Student: The target is the DUF3850 domain-containing protein from Streptococcus, possibly just one domain of it: MKKHDLKCHPQYFEAIKNGLKTFECRYNDRGFQVGDQLILREYDSQLGYSGRVLTKTVTYILSDFIGLTDNFVILSLDENSRK

The starting minibinder is: SIMEKFKKMMEELVEEMKGLSKEELKKKAKETAKELKEKFANASTPEKLMAGAVIMSAMNIASGRSLEKAMASFLLNLDQGLEWLREHGVDVSS

In silico complex, binder last:
């Protein structure tokens, strides 16, 4: 199980926190695997990091379908956040 | 529009998954993934992303996520994906 530190735009951060946004579209430059943890750090390109963080577990990966690159994936997030 | 096509597809998926057992949900999600990957194998990148969002929604429902919130969640998740494509130079106009 690996932990991946990722920037997350405030709009999507809030939706993930509220359980409405249930997956992430990312390049798989990190070697994401089911069971890995995403450390999502709220980040705005003008304001920087807010200090808010969510930790989510990858529950499913859709790969090799969208076709942008071999590494474009969609990661399903578990429902529960770490405290 | 392309968006309307996938919204309708998502509505049908949600209706089909109502009342299914846990095992039936898992089977339906796997079938949905196979069918959509085949159907959209040669589609445009935005269409593949939209089909991918339907697949991911089915997987979420099969894992216990709310059916009642599935359409709203689908639209929000799709919005991120389309924005990501736009940021990477893909024309996503619908």
């Amino acid at each position: 199980m690996k932990k991946h530190d990722l920037k997350c735009h405030p709009q999507y951060f809030e939706a993930i926190k509220n359980g409405l946004k249930t997956f992430e579209c990312r390049y798989n430059d990190r070697g994401f695997q089911v069971g890995d943890q995403l450390i999502l750090r709220e980040y705005d390109s003008q304001l920087g990091y807010s200090g808010r963080v969510l930790t989510k577990t990858v529950t499913y990966i859709l790969s090799d379908f969208i076709g942008l690159t071999d590494n474009f994936v969609i990661l399903s997030l578990d429902e529960n956040s770490r405290k | 529009s392309i968006m309307e096509k996938f919204k309708k597809m998502m509505e049908e998926l949600v209706e089909e998954m109502k009342g299914l057992s846990k095992e039936e949900l898992k089977k339906k999600a796997k079938e949905t993934a196979k069918e959509l990957k085949e159907k959209f194998a040669n589609a445009s990148t935005p269409e593949k992303l939209m089909a991918g969002a339907v697949i991911m929604s089915a997987m979420n429902i099969a894992s216990g996520r709310s059916l009642e919130k599935a359409m709203a969640s689908f639209l929000l998740n799709l919005d991120q994906g389309l924005e990501w494509l736009r940021e990477h130079g893909v024309d996503v106009s619908s």

Where do they meet?

Tutor: Mainly the binder's third and fourth helices cover the target's Leu20 to Tyr27 stretch, with Tyr12, Tyr60, Phe65, Phe72 and Ile74 nearby. All structures and binding effects here are computed, with no experimental measurements behind them. Each variant is compared with the parent sequence, the best design up to that point.

Student: Take aspartate in place of binder Asn77, with serine in place of Asp91. Asn77 hydrogen-bonds to the target's Thr22 and Phe23 backbone, while Asp91 has no steady contact. Is this a predicted downgrade?

Tutor: Yes, a downgrade, and the model cannot place the binder reliably. Aspartate lacks asparagine's hydrogen-bond donor, a plausible cause, though the substitutions are not separated.

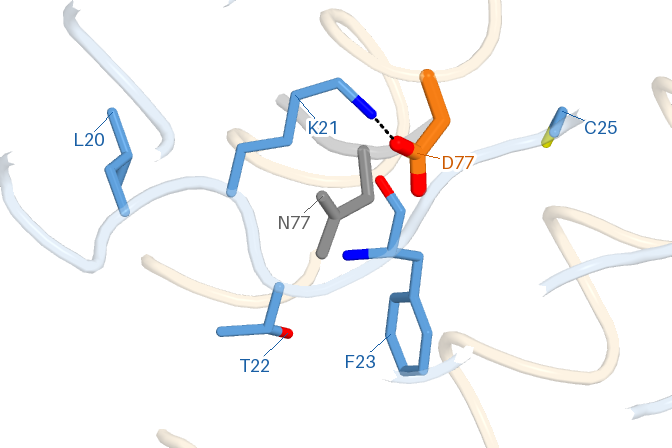
Aspartate in place of Asn77 near target Lys21, Thr22 and Phe23, with the old side chain gray, the new one orange and target residues blue. Each close-up shows one of several predicted models, with close polar atoms joined by dashes; the text follows the consensus of the predictions, so the two can differ.

Student: Binder Asn60 hydrogen-bonds to target Thr22 and Ser76. With leucine in its place, is predicted binding stronger or weaker?

Tutor: Much weaker, with no dependable bound arrangement. Leucine is similar in size but cannot hydrogen-bond to those hydroxyl-bearing residues, which probably matters.

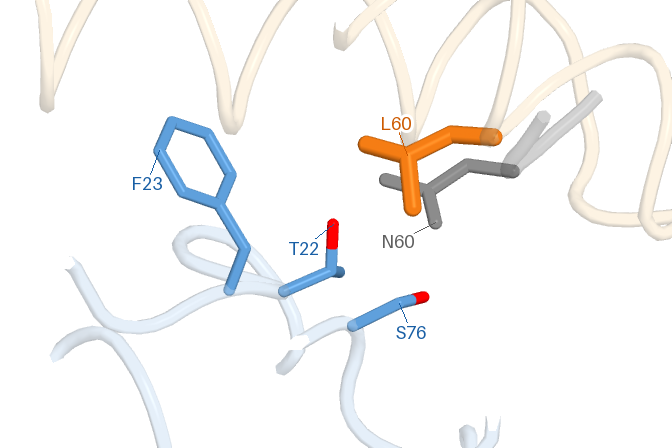
Leucine in place of Asn60, with target Thr22, Phe23 and Ser76.

Student: Does phenylalanine in place of that same Asn60 make a weaker binder in the model?

Tutor: Yes, far weaker, and again the placement is uncertain. Both nonpolar replacements fare badly, suggesting this spot needs a polar group.

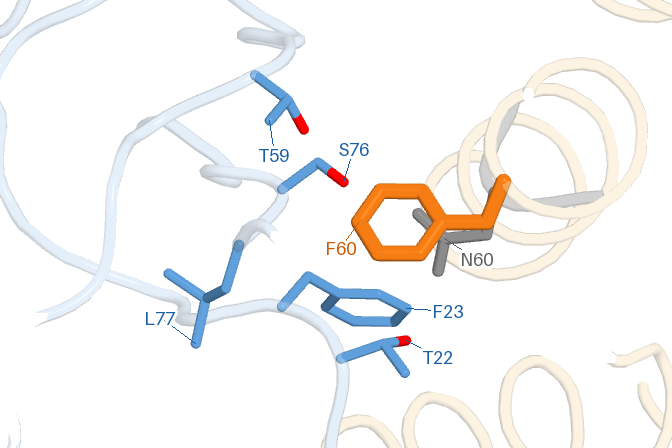
Phenylalanine in place of Asn60, overlaid on the parent's pose, with target Thr22, Phe23 and Ser76.

Student: Consider leucine in place of binder Ala53, which grazes target Phe23, and histidine in place of Trp84, which lies against target Tyr27, Leu68 and Phe72. Is predicted binding diminished?

Tutor: No, it is enhanced, and this becomes the parent sequence. Leu53 reaches target Phe23 and Ile74, while His84 touches Arg26 and hydrogen-bonds to the Cys25 backbone. Leucine may fill a hydrophobic gap, but either substitution could be responsible.

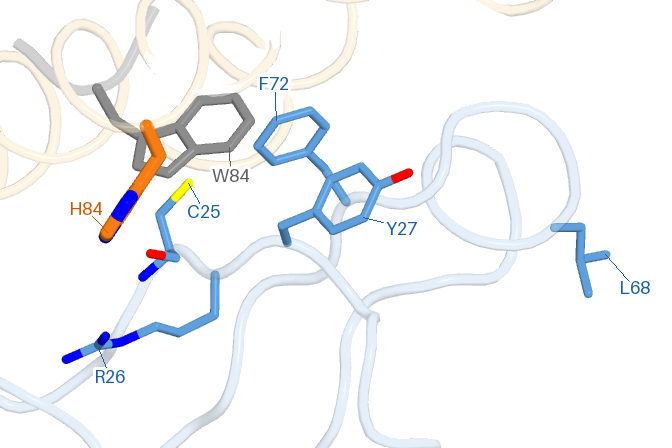
Histidine in place of Trp84, with target Cys25, Arg26, Tyr27 and Phe72.

Student: Isoleucine in place of binder His84 would give up that hydrogen bond to target Cys25. Is it predicted to be favourable or unfavourable?

Tutor: Favourable, and it is carried forward. Ile84 rests on target Phe72, as binder Val90 now does too. Nonpolar packing against that ring seems worth more than the hydrogen bond.

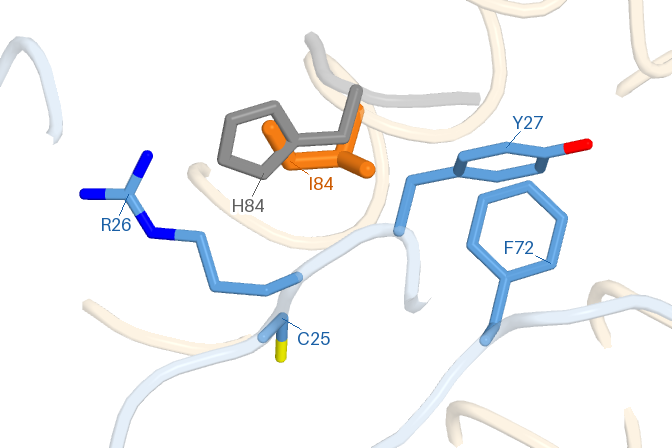
Isoleucine in place of His84, with target Cys25, Arg26, Tyr27 and Phe72.

Student: Binder Lys69 leans on target Leu20. Should I expect methionine in its place to boost binding?

Tutor: No, expect essentially no change, so lysine stays. Methionine touches Leu20 too, suggesting that a flexible, partly hydrocarbon chain suffices.

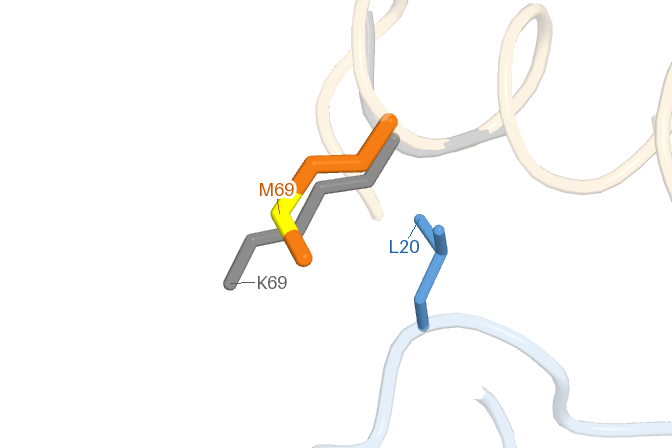
Methionine in place of Lys69, with target Leu20.

Student: Now tryptophan in place of binder Gly52 and phenylalanine in place of Met59. Gly52 just brushes target Leu62, Phe65 and Ile74, and Met59 contacts Tyr60. Does the model count this as a downgrade?

Tutor: Yes, a large one. Trp52 meets target Leu62, Ser63, Asp64 and Ile74, but Phe59 has no steady contact, and binder Lys37 loses a salt bridge to target Asp64. Crowding at 52, lost packing at 59, or both may explain it.

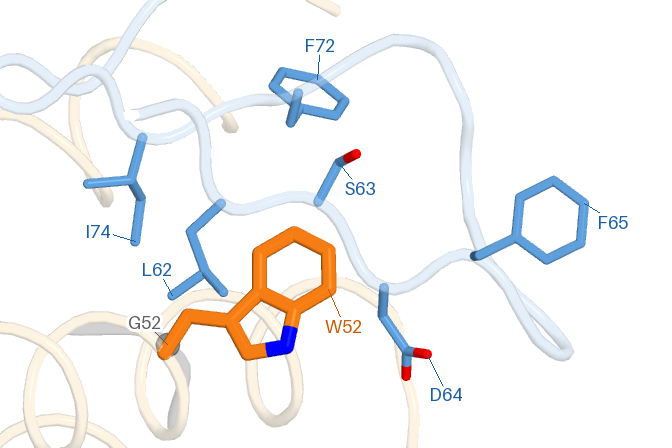
Tryptophan in place of Gly52, with target Leu62, Asp64, Phe65 and Ile74.

Student: Binder Leu53 sits against target Phe23, Cys25 and Ile74. With tyrosine in its place, is modelled binding stronger or weaker?

Tutor: Weaker. Tyrosine touches the same residues, but binder Gln80 loses its hydrogen bond to the target's Cys25 backbone. The larger ring may disturb the neighbouring fit.

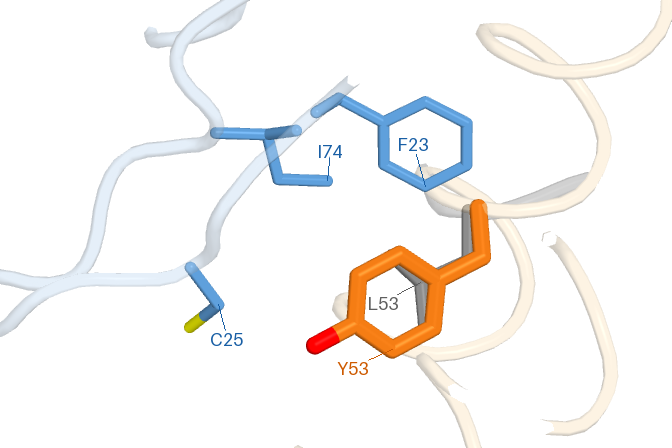
Tyrosine in place of Leu53, with target Phe23, Cys25 and Ile74.

Student: Binder Gln80 hydrogen-bonds to target Tyr12, Lys21, Glu24 and the Cys25 backbone. Does leucine in its place weaken predicted binding?

Tutor: Yes, greatly. Leu80 keeps only packing against Tyr12. Glutamine's amide both donates and accepts hydrogen bonds, and leucine probably leaves those polar partners unsatisfied.

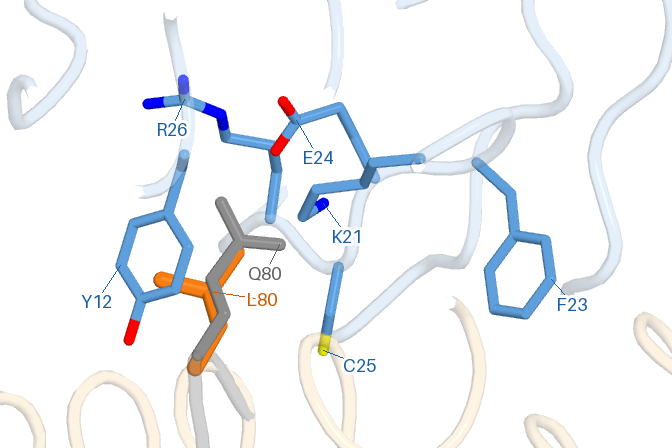
Leucine in place of Gln80, with target Tyr12, Lys21, Glu24 and Cys25.

Student: Take tryptophan in place of binder Arg65, which skims target Gly19, Thr22 and Glu79, and lysine in place of Leu85, which contacts Phe72. Is computed binding diminished?

Tutor: Yes, severely, and no trustworthy complex emerges. Putting a charge against Phe72 could be costly, as could removing one near Glu79; the pair cannot tell us which.

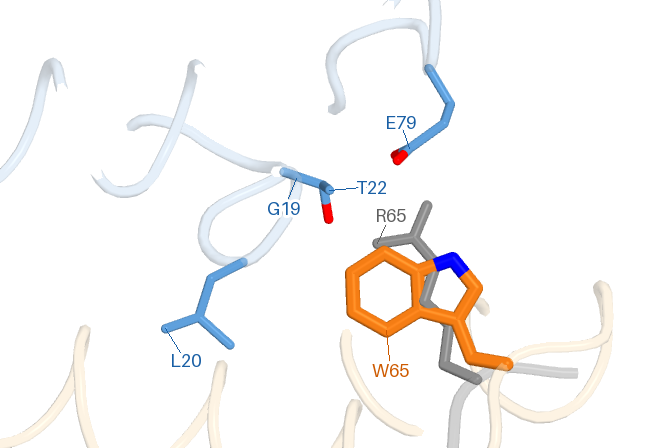
Tryptophan in place of Arg65, with target Gly19, Leu20, Thr22 and Glu79.

Student: Binder Ser73 hydrogen-bonds to the target's Leu20 backbone, and Leu76 touches Tyr12 and Leu20. Is tyrosine in place of Ser73, with methionine in place of Leu76, favourable or unfavourable in the prediction?

Tutor: Strongly unfavourable. Tyr73 lies against Leu20 without the hydrogen bond, and Met76 contacts target Tyr12, Ala15 and Lys21. Distant binder Thr45 also lets go of target Asp70, so the added bulk may shift the binder, though neither substitution is isolated.

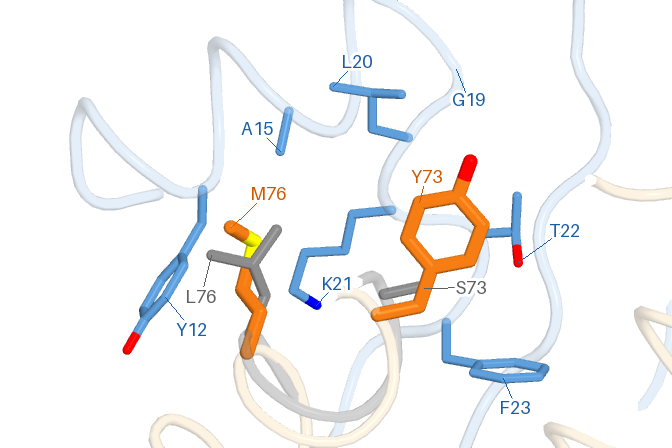
Tyrosine in place of Ser73 and methionine in place of Leu76, with target Tyr12, Ala15, Leu20 and Lys21.

Student: Should I expect a boost from tyrosine in place of binder Gly52, near target Leu62, together with isoleucine in place of Gln80, the partner of target Lys21 and Glu24?

Tutor: No, expect a steep decline, with the binder's position left unresolved. Losing the amide at 80 could be enough, so this says little about 52.

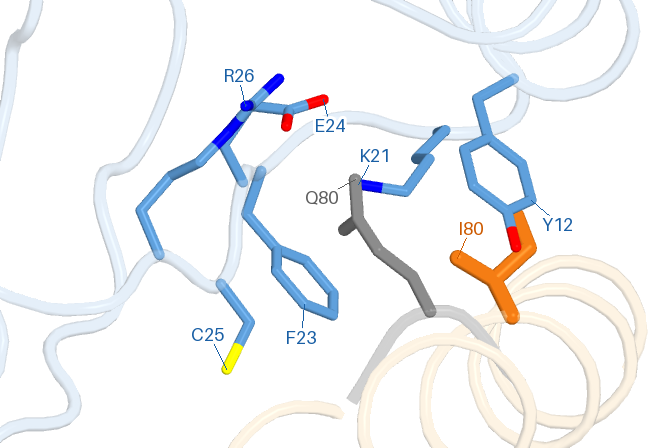
Isoleucine in place of Gln80, with target Tyr12, Lys21, Glu24 and Cys25.

Student: Is glutamine in place of binder Leu53, against target Phe23, Cys25 and Ile74, a predicted downgrade?

Tutor: No, essentially a lateral move, and leucine stays. Gln53 touches only Phe23, so the other contacts appear dispensable, and a polar group of this size is tolerated.

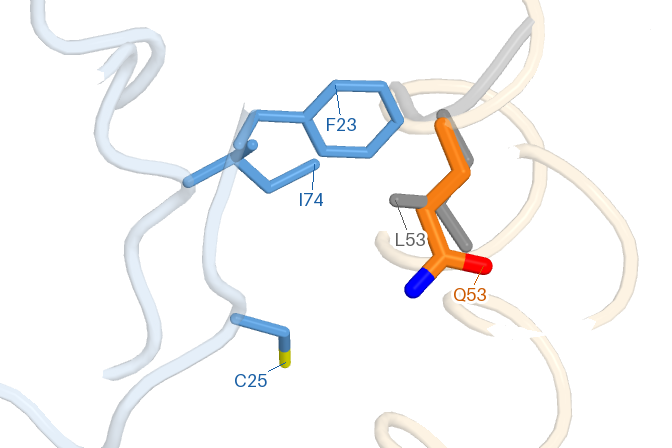
Glutamine in place of Leu53, with target Phe23, Cys25 and Ile74.

Student: And with isoleucine in place of Leu53, facing those same residues, is predicted binding stronger or weaker?

Tutor: Stronger, giving a new parent sequence. Ile53 keeps Phe23 and Cys25 but leaves Ile74, and binder Glu83 gains a hydrogen bond to target His9. Shape may matter more than reach here, though the contacts do not fully explain the gain.

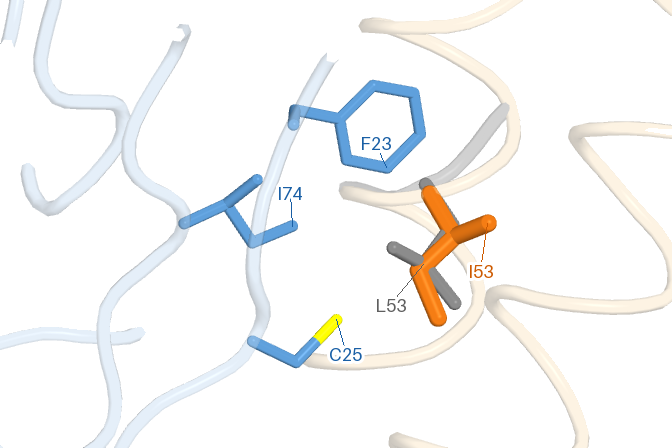
Isoleucine in place of Leu53, with target Phe23, Cys25 and Ile74.

Student: Binder Lys48 touches target Phe65 and Ile66 and forms a salt bridge with Asp70, while Ser73 bonds to the Leu20 backbone. Do serine in place of Lys48 and asparagine in place of Ser73 weaken modelled binding?

Tutor: No, they strengthen it, and both are kept. Ser48 still touches Phe65 and hydrogen-bonds to the target's Gly67 backbone. Asn73 lies against target Lys21 and Phe23 and hydrogen-bonds to the side chain and backbone of Thr22. An amide plausibly suits that polar stretch, but the credit cannot be divided.

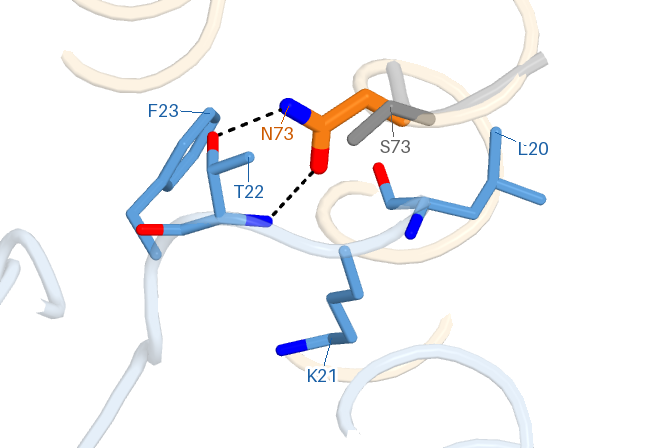
Asparagine in place of Ser73, with target Leu20, Lys21, Thr22 and Phe23.

Student: Consider isoleucine in place of binder Leu49, which contacts target Ile74, and arginine in place of Asn77, which hydrogen-bonds to Lys21 and the Phe23 backbone. Is predicted binding diminished?

Tutor: Yes, sharply, and the model finds no convincing docking. A long, positive side chain beside Lys21 is the likelier problem, although position 49 may contribute.

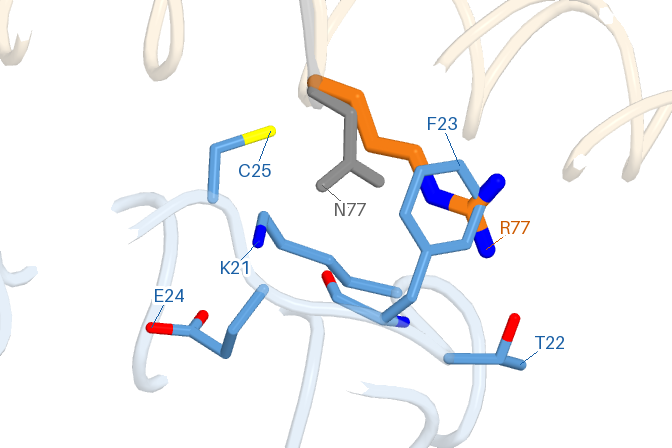
Arginine in place of Asn77, overlaid on the parent's pose, with target Lys21, Thr22 and Phe23.

Student: Binder Gln80 still bonds to target Tyr12, Lys21, Glu24 and Cys25. Is isoleucine in its place, on its own, predicted to be favourable or unfavourable?

Tutor: Very unfavourable. Ile80 touches Tyr12 and Lys21 but makes no hydrogen bonds. Together with the leucine result, this points to the amide as what matters.

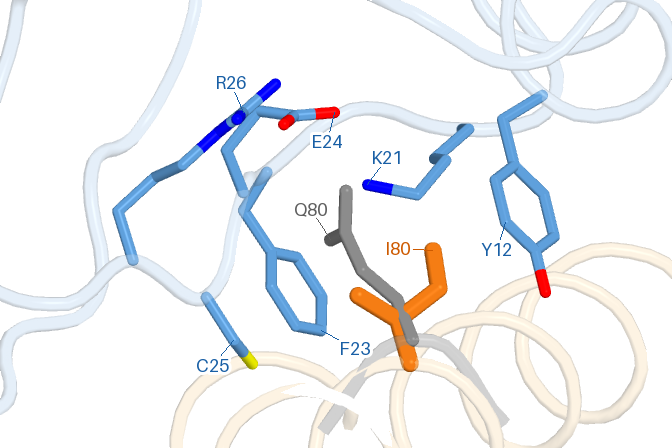
Isoleucine in place of Gln80, with target Tyr12, Lys21, Glu24 and Cys25.

Student: Binder Phe40 only grazes target Phe65, and Leu76 contacts Tyr12, Leu20 and Lys21. Should I expect tyrosine in place of Phe40, with isoleucine in place of Leu76, to boost binding?

Tutor: No, expect about the same, so neither is adopted. Tyr40 has no lasting contact, and Ile76 retains Tyr12 and Lys21. Both are conservative substitutions, which may be why the pair is tolerated.

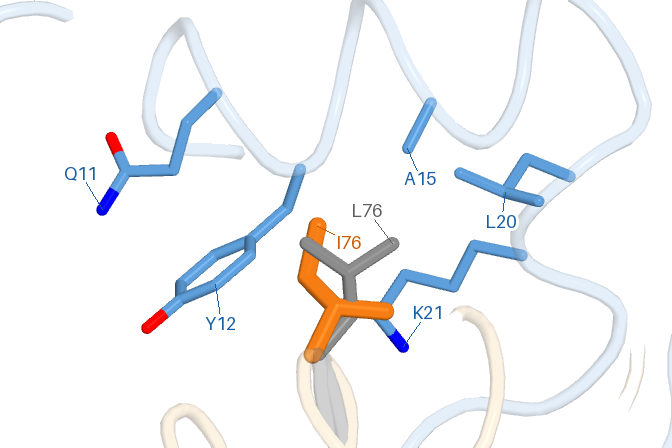
Isoleucine in place of Leu76, with target Tyr12, Leu20 and Lys21.

Student: Which design comes out best overall?

Tutor: The one carrying Ser48, Ile53, Asn73 and Ile84. It is predicted to bind far better than the start, with a confidently modelled interface: SIMEKFKKMMEELVEEMKGLSKEELKKKAKETAKELKEKFANASTPESLMAGIVIMSAMNIASGRSLEKAMANFLLNLDQGLEILREHGVDVSS

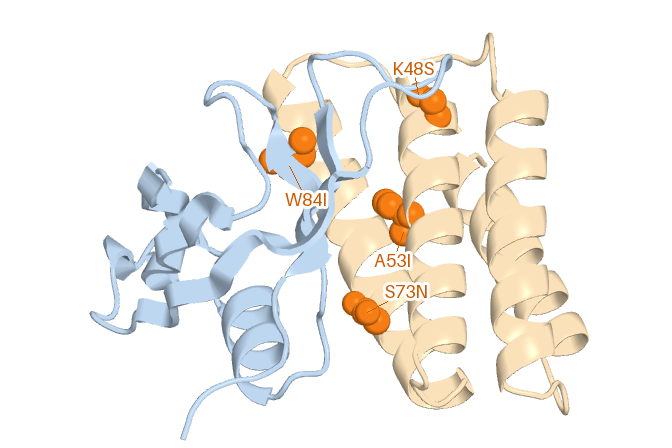
The final complex, with the target pale blue, the binder pale orange and side chains that differ from the start as orange spheres.

Student: So what does this target want from a binder?

Tutor: The predictions favor amides along the target's Lys21 to Cys25 stretch. Single substitutions support binder Asn60 and Gln80 most clearly, while the case for Asn73 and Asn77 rests on paired changes.

Beside these, they favor moderately sized hydrophobic side chains: binder Ile53 against target Phe23 and Cys25, and Ile84 against Phe72. Binder Met56 and Leu85 also pack there, on Phe23 and Phe72 respectively, though neither is changed alone. Position 69 accepts lysine or methionine.

They disfavor nonpolar residues at binder positions 60 and 80, and tyrosine at 53. Less certainly, because the evidence comes from pairs, avoid large rings at 52 and 73 and charges at 77 and 85.